# Shaping a helical minibinder against a peptidoglycan binding-like domain

A loop proline is the landmark of this site, offering its ring as a small, rigid, nonpolar surface beside a helix. It belongs to our target, a peptidoglycan binding-like domain-containing protein, and facing it is a 63-residue minibinder. The effect of each sequence change is inferred from modelling the interface, so structures and outcomes alike are computed, not measured.

Target sequence: MFSRPVFKRAALLTSSAAVALVGLAGTATAATSAPYLAYGSQGDGVRCVQAAVNWSHVAPTRLEEDGIWGDRTQSGVVTFQTAKLGGAQADGVVGPDTGDKMLAVLGQNPAMYEFCYDVLPSHY

Starting binder: SSMSVEEKIAALEKISKIFAKEFAKILERILKNPDGDEEDDAEEIADFLENFKNATLQVLLAQ

In silico complex, binder last:
Amino acid sequence: MFSRPVFKRAALLTSSAAVALVGLAGTATAATSAPYLAYGSQGDGVRCVQAAVNWSHVAPTRLEEDGIWGDRTQSGVVTFQTAKLGGAQADGVVGPDTGDKMLAVLGQNPAMYEFCYDVLPSHY
Amino acid sequence: SSMSVEEKIAALEKISKIFAKEFAKILERILKNPDGDEEDDAEEIADFLENFKNATLQVLLAQ
């Protein structure tokens, strides 16, 4: 499970007080979470979000796993959150609580889990 | 996560509204494209209904 003891490099400082503070890599012992993902986000984190939504089989339409967070991805994430976390937590933003659920789905494929672990926010 | 009965009802209402809105879009597209592949359209509807079932069961069976 923890074949990669490297902590997530998300800027923990940006999640609590300073939005713009970047997590530091290298010799630091403190781990940082991956950035939150939201409408308009792009890249591998979004591709992982889209895969998790598709593999969960709870969204009304299949998402293209293109790494571009538009209207369909937004609706899919809200649906995913409603089904997995409940309506009160369905804010359309992928933070650590949603990321935990997405990684649980992606764990169906260990290689995909390991890749997405680095780019999804989570508590792991 | 554990949901109360009230939270489950609210989640089901939200899921139903989301799916109803998306179903209307699917039907509009099918009706506007009469030359579309009927087998592909039927498969899309079947997948939609399967996912609606999965989403509702996920909420109902949540522990």

That proline is target P60. The binder's first helix meets it with F19 and E22, and its second helix with F48. Binder N51, N54 and A55 follow the adjoining target loop, H57 to A59. Along the target helix, binder K14 and I15 rest against T82, while binder Q58 and V59 reach A83, with Q58 also hydrogen bonding to target K84. This design is our first lead, and each mutant is made from the current lead and compared with it.

## 1. Q58Y

For the binder carrying Q58Y, in the second helix, predicted association is disfavored relative to the current lead. The glutamine lies against target A83 and K84 and hydrogen bonds to the lysine. Tyrosine keeps both interactions with K84 but trades A83 for target V58, so the larger ring may simply sit less comfortably at the end of the target helix. We keep glutamine.

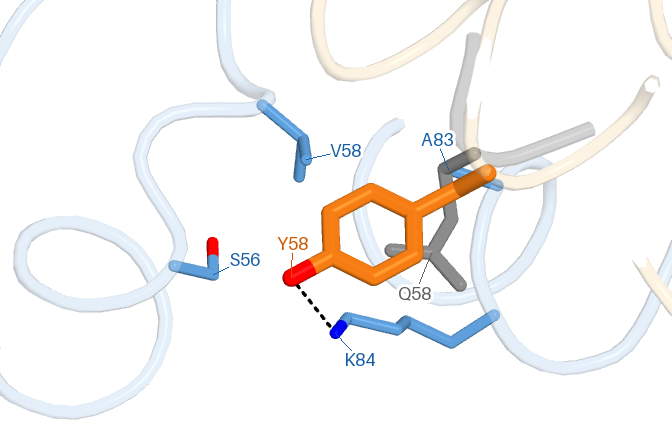
Q58Y beside target V58, A83 and K84, with the old side chain gray, the new one orange and target residues blue. Each close-up shows one of several predicted models, with close polar atoms joined by dashes; the text counts only contacts that most of the models share.

## 2. N54F

Predicted affinity for the N54F mutant goes down. From the second helix, the asparagine hydrogen bonds to the backbone of target H57. A phenyl ring cannot make that bond, and the model finds no definite placement for it. The replacement probably gives up a polar contact for little in return, and N54 stays.

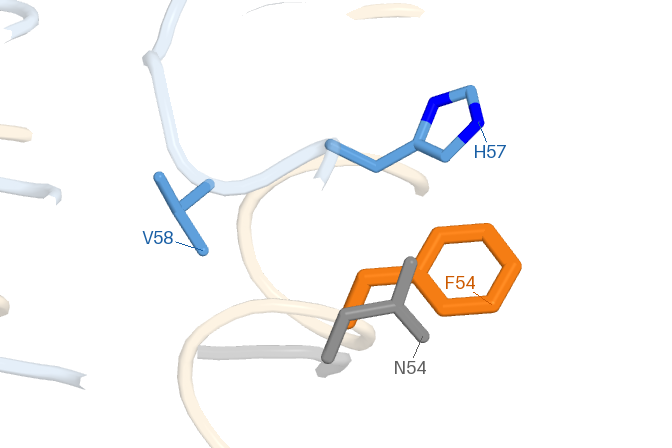
The N54F replacement next to target H57 and V58.

## 3. F19P

In the presence of F19P, modelled binding appears greatly diminished. The phenylalanine reaches from the first helix to target A59, P60 and T79, spanning the loop and helix of the site. Proline has no reliable pose. Losing the ring is a likely cause, and proline, which lacks a backbone amide hydrogen, may also disturb the binder's helix.

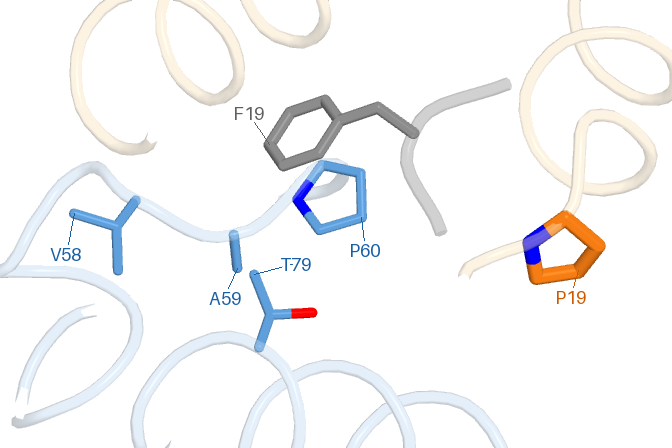
F19P laid onto the earlier design's pose, with target V58, A59, P60 and T79.

## 4. F19R

The model suggests that F19R leaves affinity far lower than before. Where phenylalanine covers target A59, P60 and T79, arginine cannot be placed with confidence. Arginine is comfortable in helices, so the likelier trouble is a flexible, charged side chain facing a largely nonpolar patch. The current lead retains F19.

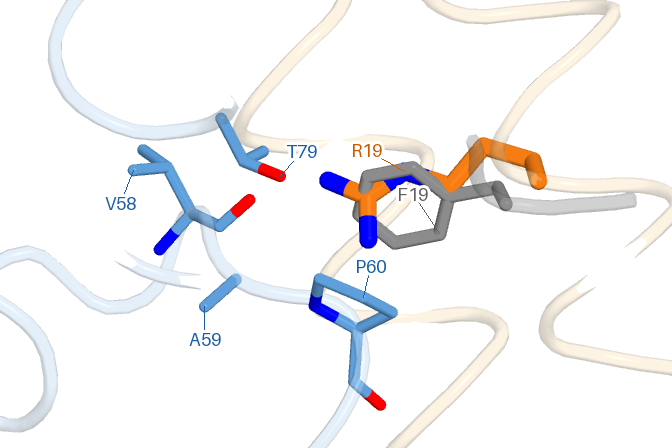
F19R superimposed on the earlier design's pose, near target A59, P60 and T79.

## 5. A11Y

With A11Y, the binder is expected to hold the target much more loosely. This first-helix alanine only grazes target T82 and G87, and the tyrosine has no well-defined position. My reading is that there is too little room for a ring, since a light contact need not mean an empty pocket. The replacement is dropped.

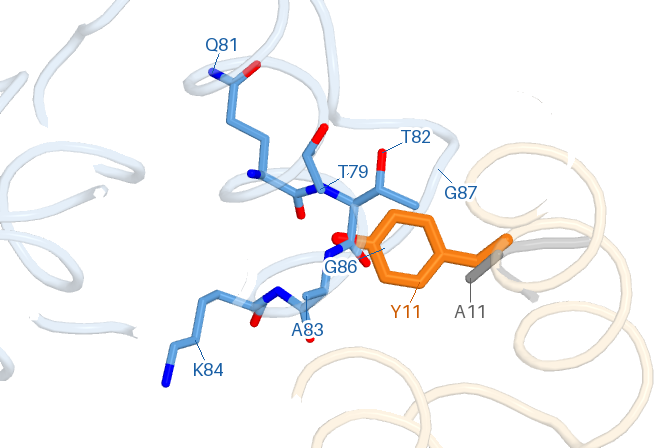
A11Y laid onto the earlier design's pose, with target residues including T82, A83, G86 and G87.

## 6. M3H

Next is the M3H mutant, whose computed binding is on par with that of the current lead. The methionine, in the binder's N-terminal loop, just brushes target G86, and histidine makes no lasting contact at all. Apparently little is lost or gained, and the lead is unchanged.

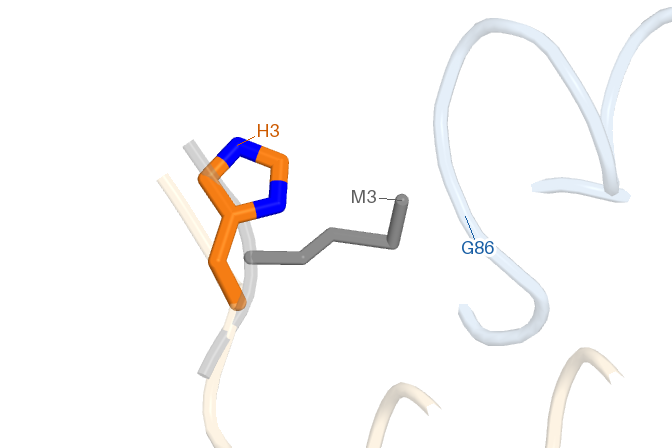
The M3H replacement with target G86.

## 7. M3W

For the binder carrying M3W, predicted association is favored over the current lead. In place of methionine's glancing touch on target G86, tryptophan lies across K84, L85 and G86, where the target helix ends. A broad, flat indole suits the exposed backbone around a glycine, and it plausibly turns a loose binder terminus into an additional anchor. This mutant becomes the current lead.

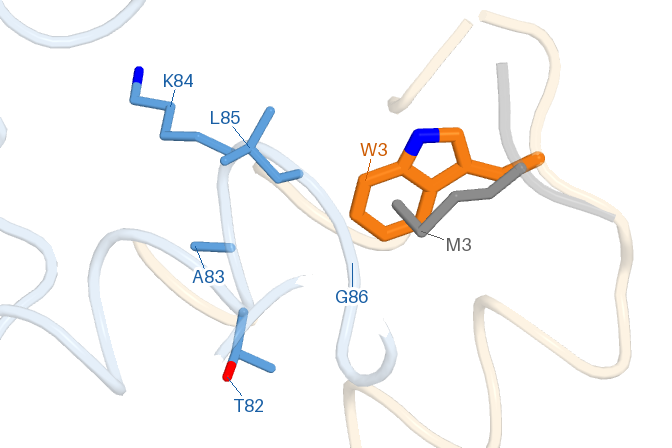
M3W alongside the target stretch from T82 to G86.

## 8. F19L

Predicted affinity for the F19L mutant drops sharply. In the current lead, the ring sits against target A59 and P60, whereas leucine finds no dependable pose. Leucine is nonpolar and forms helices readily, so those properties seem insufficient. The site may need the reach and flat face of an aromatic ring, a common partner for proline.

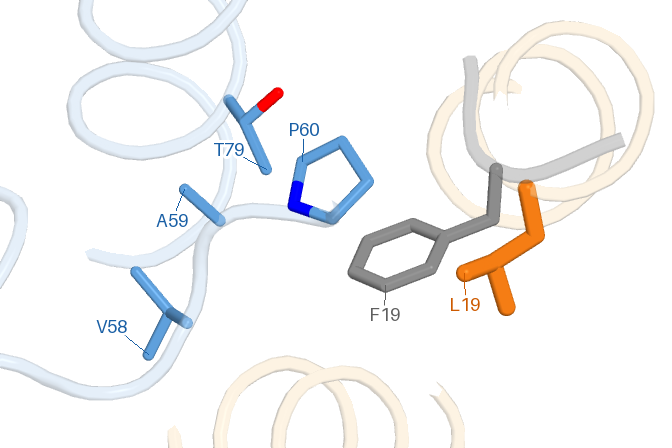
F19L overlaid on the earlier design's pose, with target V58, A59, P60 and T79.

## 9. W3F

In the presence of W3F, computed binding appears much diminished. Tryptophan covers target K84, L85 and G86, but the smaller phenylalanine has no clear placement. Aromatic character alone seems not to be enough, though the contacts do not explain why the penalty is so large. W3 stays.

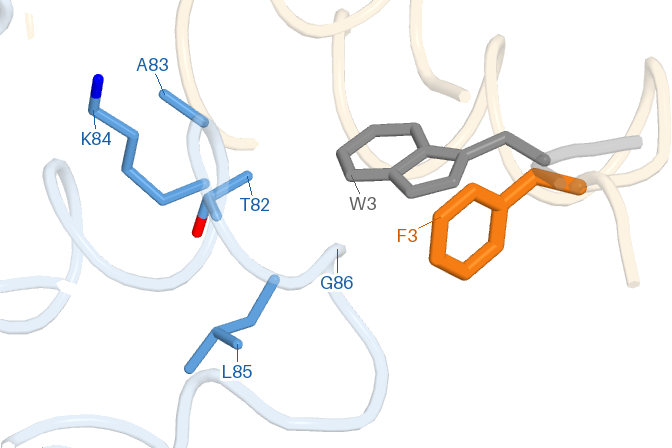
The W3F replacement near target K84, L85 and G86.

## 10. F19Q

The model suggests that F19Q leaves affinity much lower than before. Packing against target A59 and P60 gives way to a glutamine whose position is uncertain. Proline, arginine, leucine and glutamine differ widely in chemistry yet all fare badly here, which points to the missing phenyl ring as the common cause.

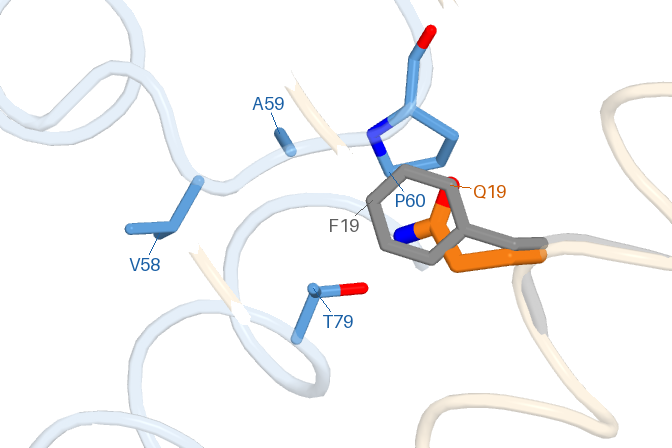
F19Q laid onto the earlier design's pose, beside target A59, P60 and T79.

## 11. K14T

With K14T, the binder is predicted to grip the target far more loosely. The lysine, on the first helix, leans on target T82, and the model cannot settle the threonine. Lysine's long hydrocarbon stem may supply packing that a short side chain cannot, and β-branched threonine is also less at home in a helix. This mutant does not separate those explanations, and we keep K14.

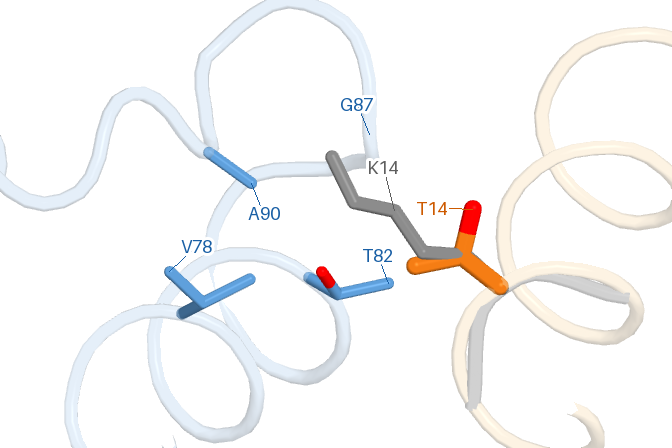
K14T with target V78, T82, G87 and A90.

## 12. Q58D

Here we have the Q58D mutant, and its predicted binding is stronger than that of the current lead. Aspartate preserves glutamine's packing against target A83 and K84, while the hydrogen bond to K84 becomes a salt bridge. The gain probably comes from pairing opposite charges without giving up A83, as tyrosine does. D58 joins W3 in the current lead.

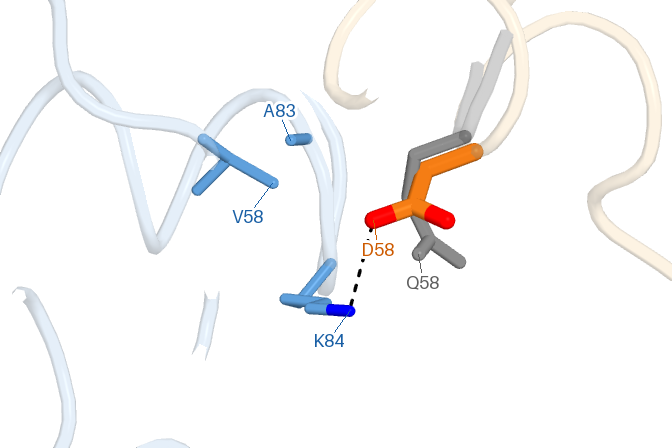
The Q58D replacement beside target V58, A83 and K84.

## 13. E38P

For the binder carrying E38P, modelled association is on par with the current lead. Neither glutamate nor proline at this second-helix position stays in touch with the target. Elsewhere, binder R29 comes close to target R72, an approach of like charges with no evident net cost. The replacement is not carried forward.

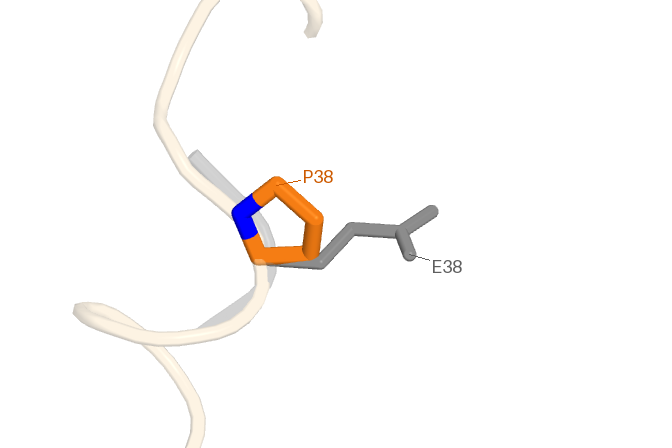
The E38P replacement, with no target residue close enough to be drawn.

## 14. A10D, A11S and S16A

Predicted affinity for the mutant combining A10D, A11S and S16A goes up. All three lie in the first helix, and positions 10 and 16 make no persistent target contact before or after. At position 11, alanine's faint contact with target T82 and G87 gives way to a serine hydrogen bond with the G87 backbone. Binder I18 also gains packing against target T79.

A small hydroxyl plausibly fits where tyrosine does not, and alanine at 16 may steady the helix, but no single replacement can be credited. All three enter the current lead.

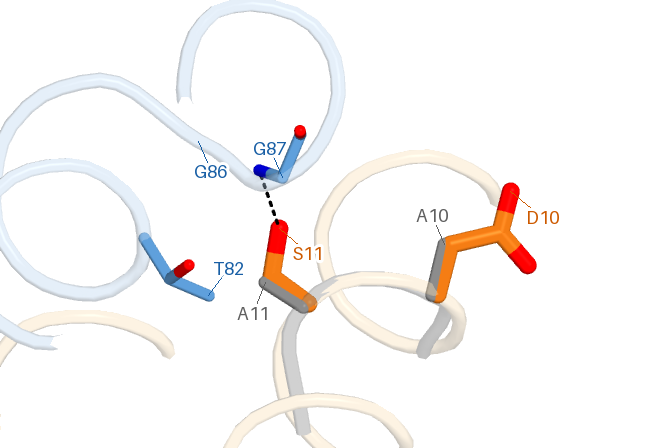
A11S and A10D, shown with target T82, G86 and G87.

## 15. I15L, E38P and D40A

In the presence of I15L, E38P and D40A, modelled binding appears essentially unaffected. On the first helix, isoleucine touches target T82 and A83, while leucine retains only T82. Binder positions 38 and 40, on the second helix, have no regular contact with the target in either design. Losing A83 here seems tolerable, although the replacements could be offsetting one another. None is kept.

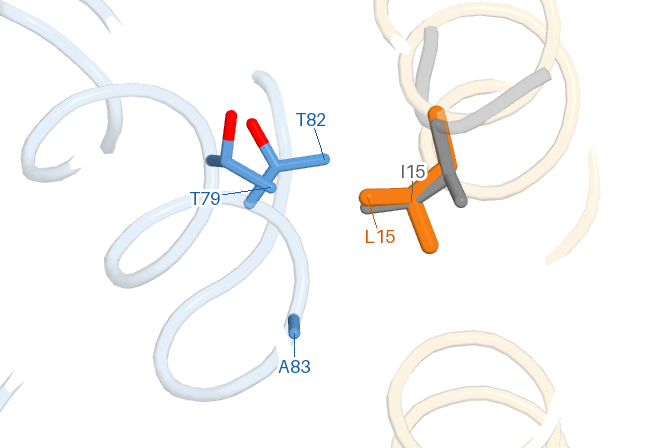
The I15L replacement next to target T79, T82 and A83.

## 16. D58Q

The model suggests that D58Q leaves affinity lower than before. Glutamine still rests against target A83 and K84, but the salt bridge reverts to a hydrogen bond. With the packing partners unchanged, this reversal supports the idea that the negative charge itself matters. D58 stays.

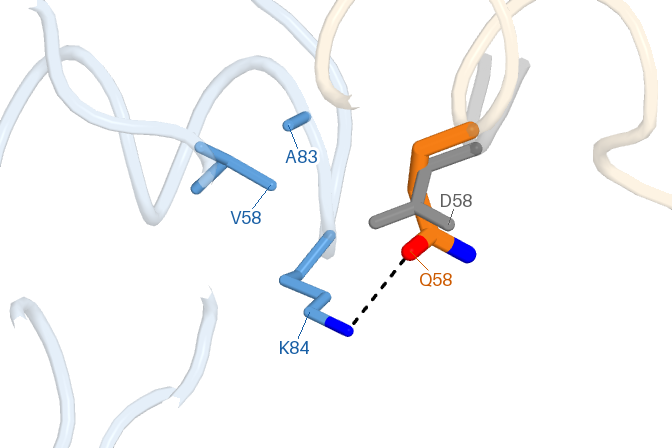
D58Q with target V58, A83 and K84.

## The final design and what the target wants

The best design overall is mutant 14, which carries M3W, A10D, A11S, S16A and Q58D. Its predicted binding is far better than that of the starting binder, and its interface is modelled with confidence.

Final binder: SSWSVEEKIDSLEKIAKIFAKEFAKILERILKNPDGDEEDDAEEIADFLENFKNATLDVLLAQ

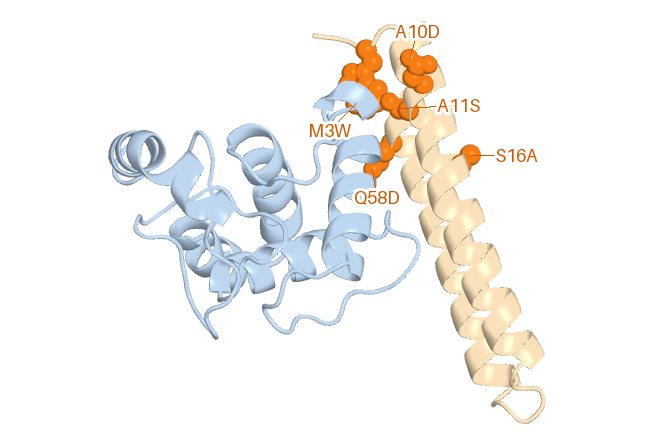
The whole final complex, with the target pale blue, the binder pale orange and the side chains that differ from the start as orange spheres.

At the target loop, the predictions favor phenylalanine at binder position 19, against target A59 and P60. Binder I18, E22 and F48 complete the packing around the proline, and N51 and A55 line the loop, though none of these is varied here. Asparagine is preferred to phenylalanine at binder position 54, probably for its hydrogen bond to the backbone of target H57.

Along the target helix, the predictions favor a long lysine at binder position 14 against target T82, with an aliphatic neighbor at 15. At the end of that helix they favor tryptophan at binder position 3, spread over target K84 to G86, and aspartate at binder position 58, paired with target K84. Binder position 11 appears to need a small side chain. Serine there reaches the backbone of target G87, although its benefit is seen only in combination.

The largest predicted losses come from replacing binder F19, even with leucine, from shrinking W3 to phenylalanine or K14 to threonine, and from putting tyrosine at 11. New aromatic rings at binder positions 54 and 58 are also disfavored. In these models, the target rewards rings at binder positions 3 and 19, and compact polar side chains at 54 and 58.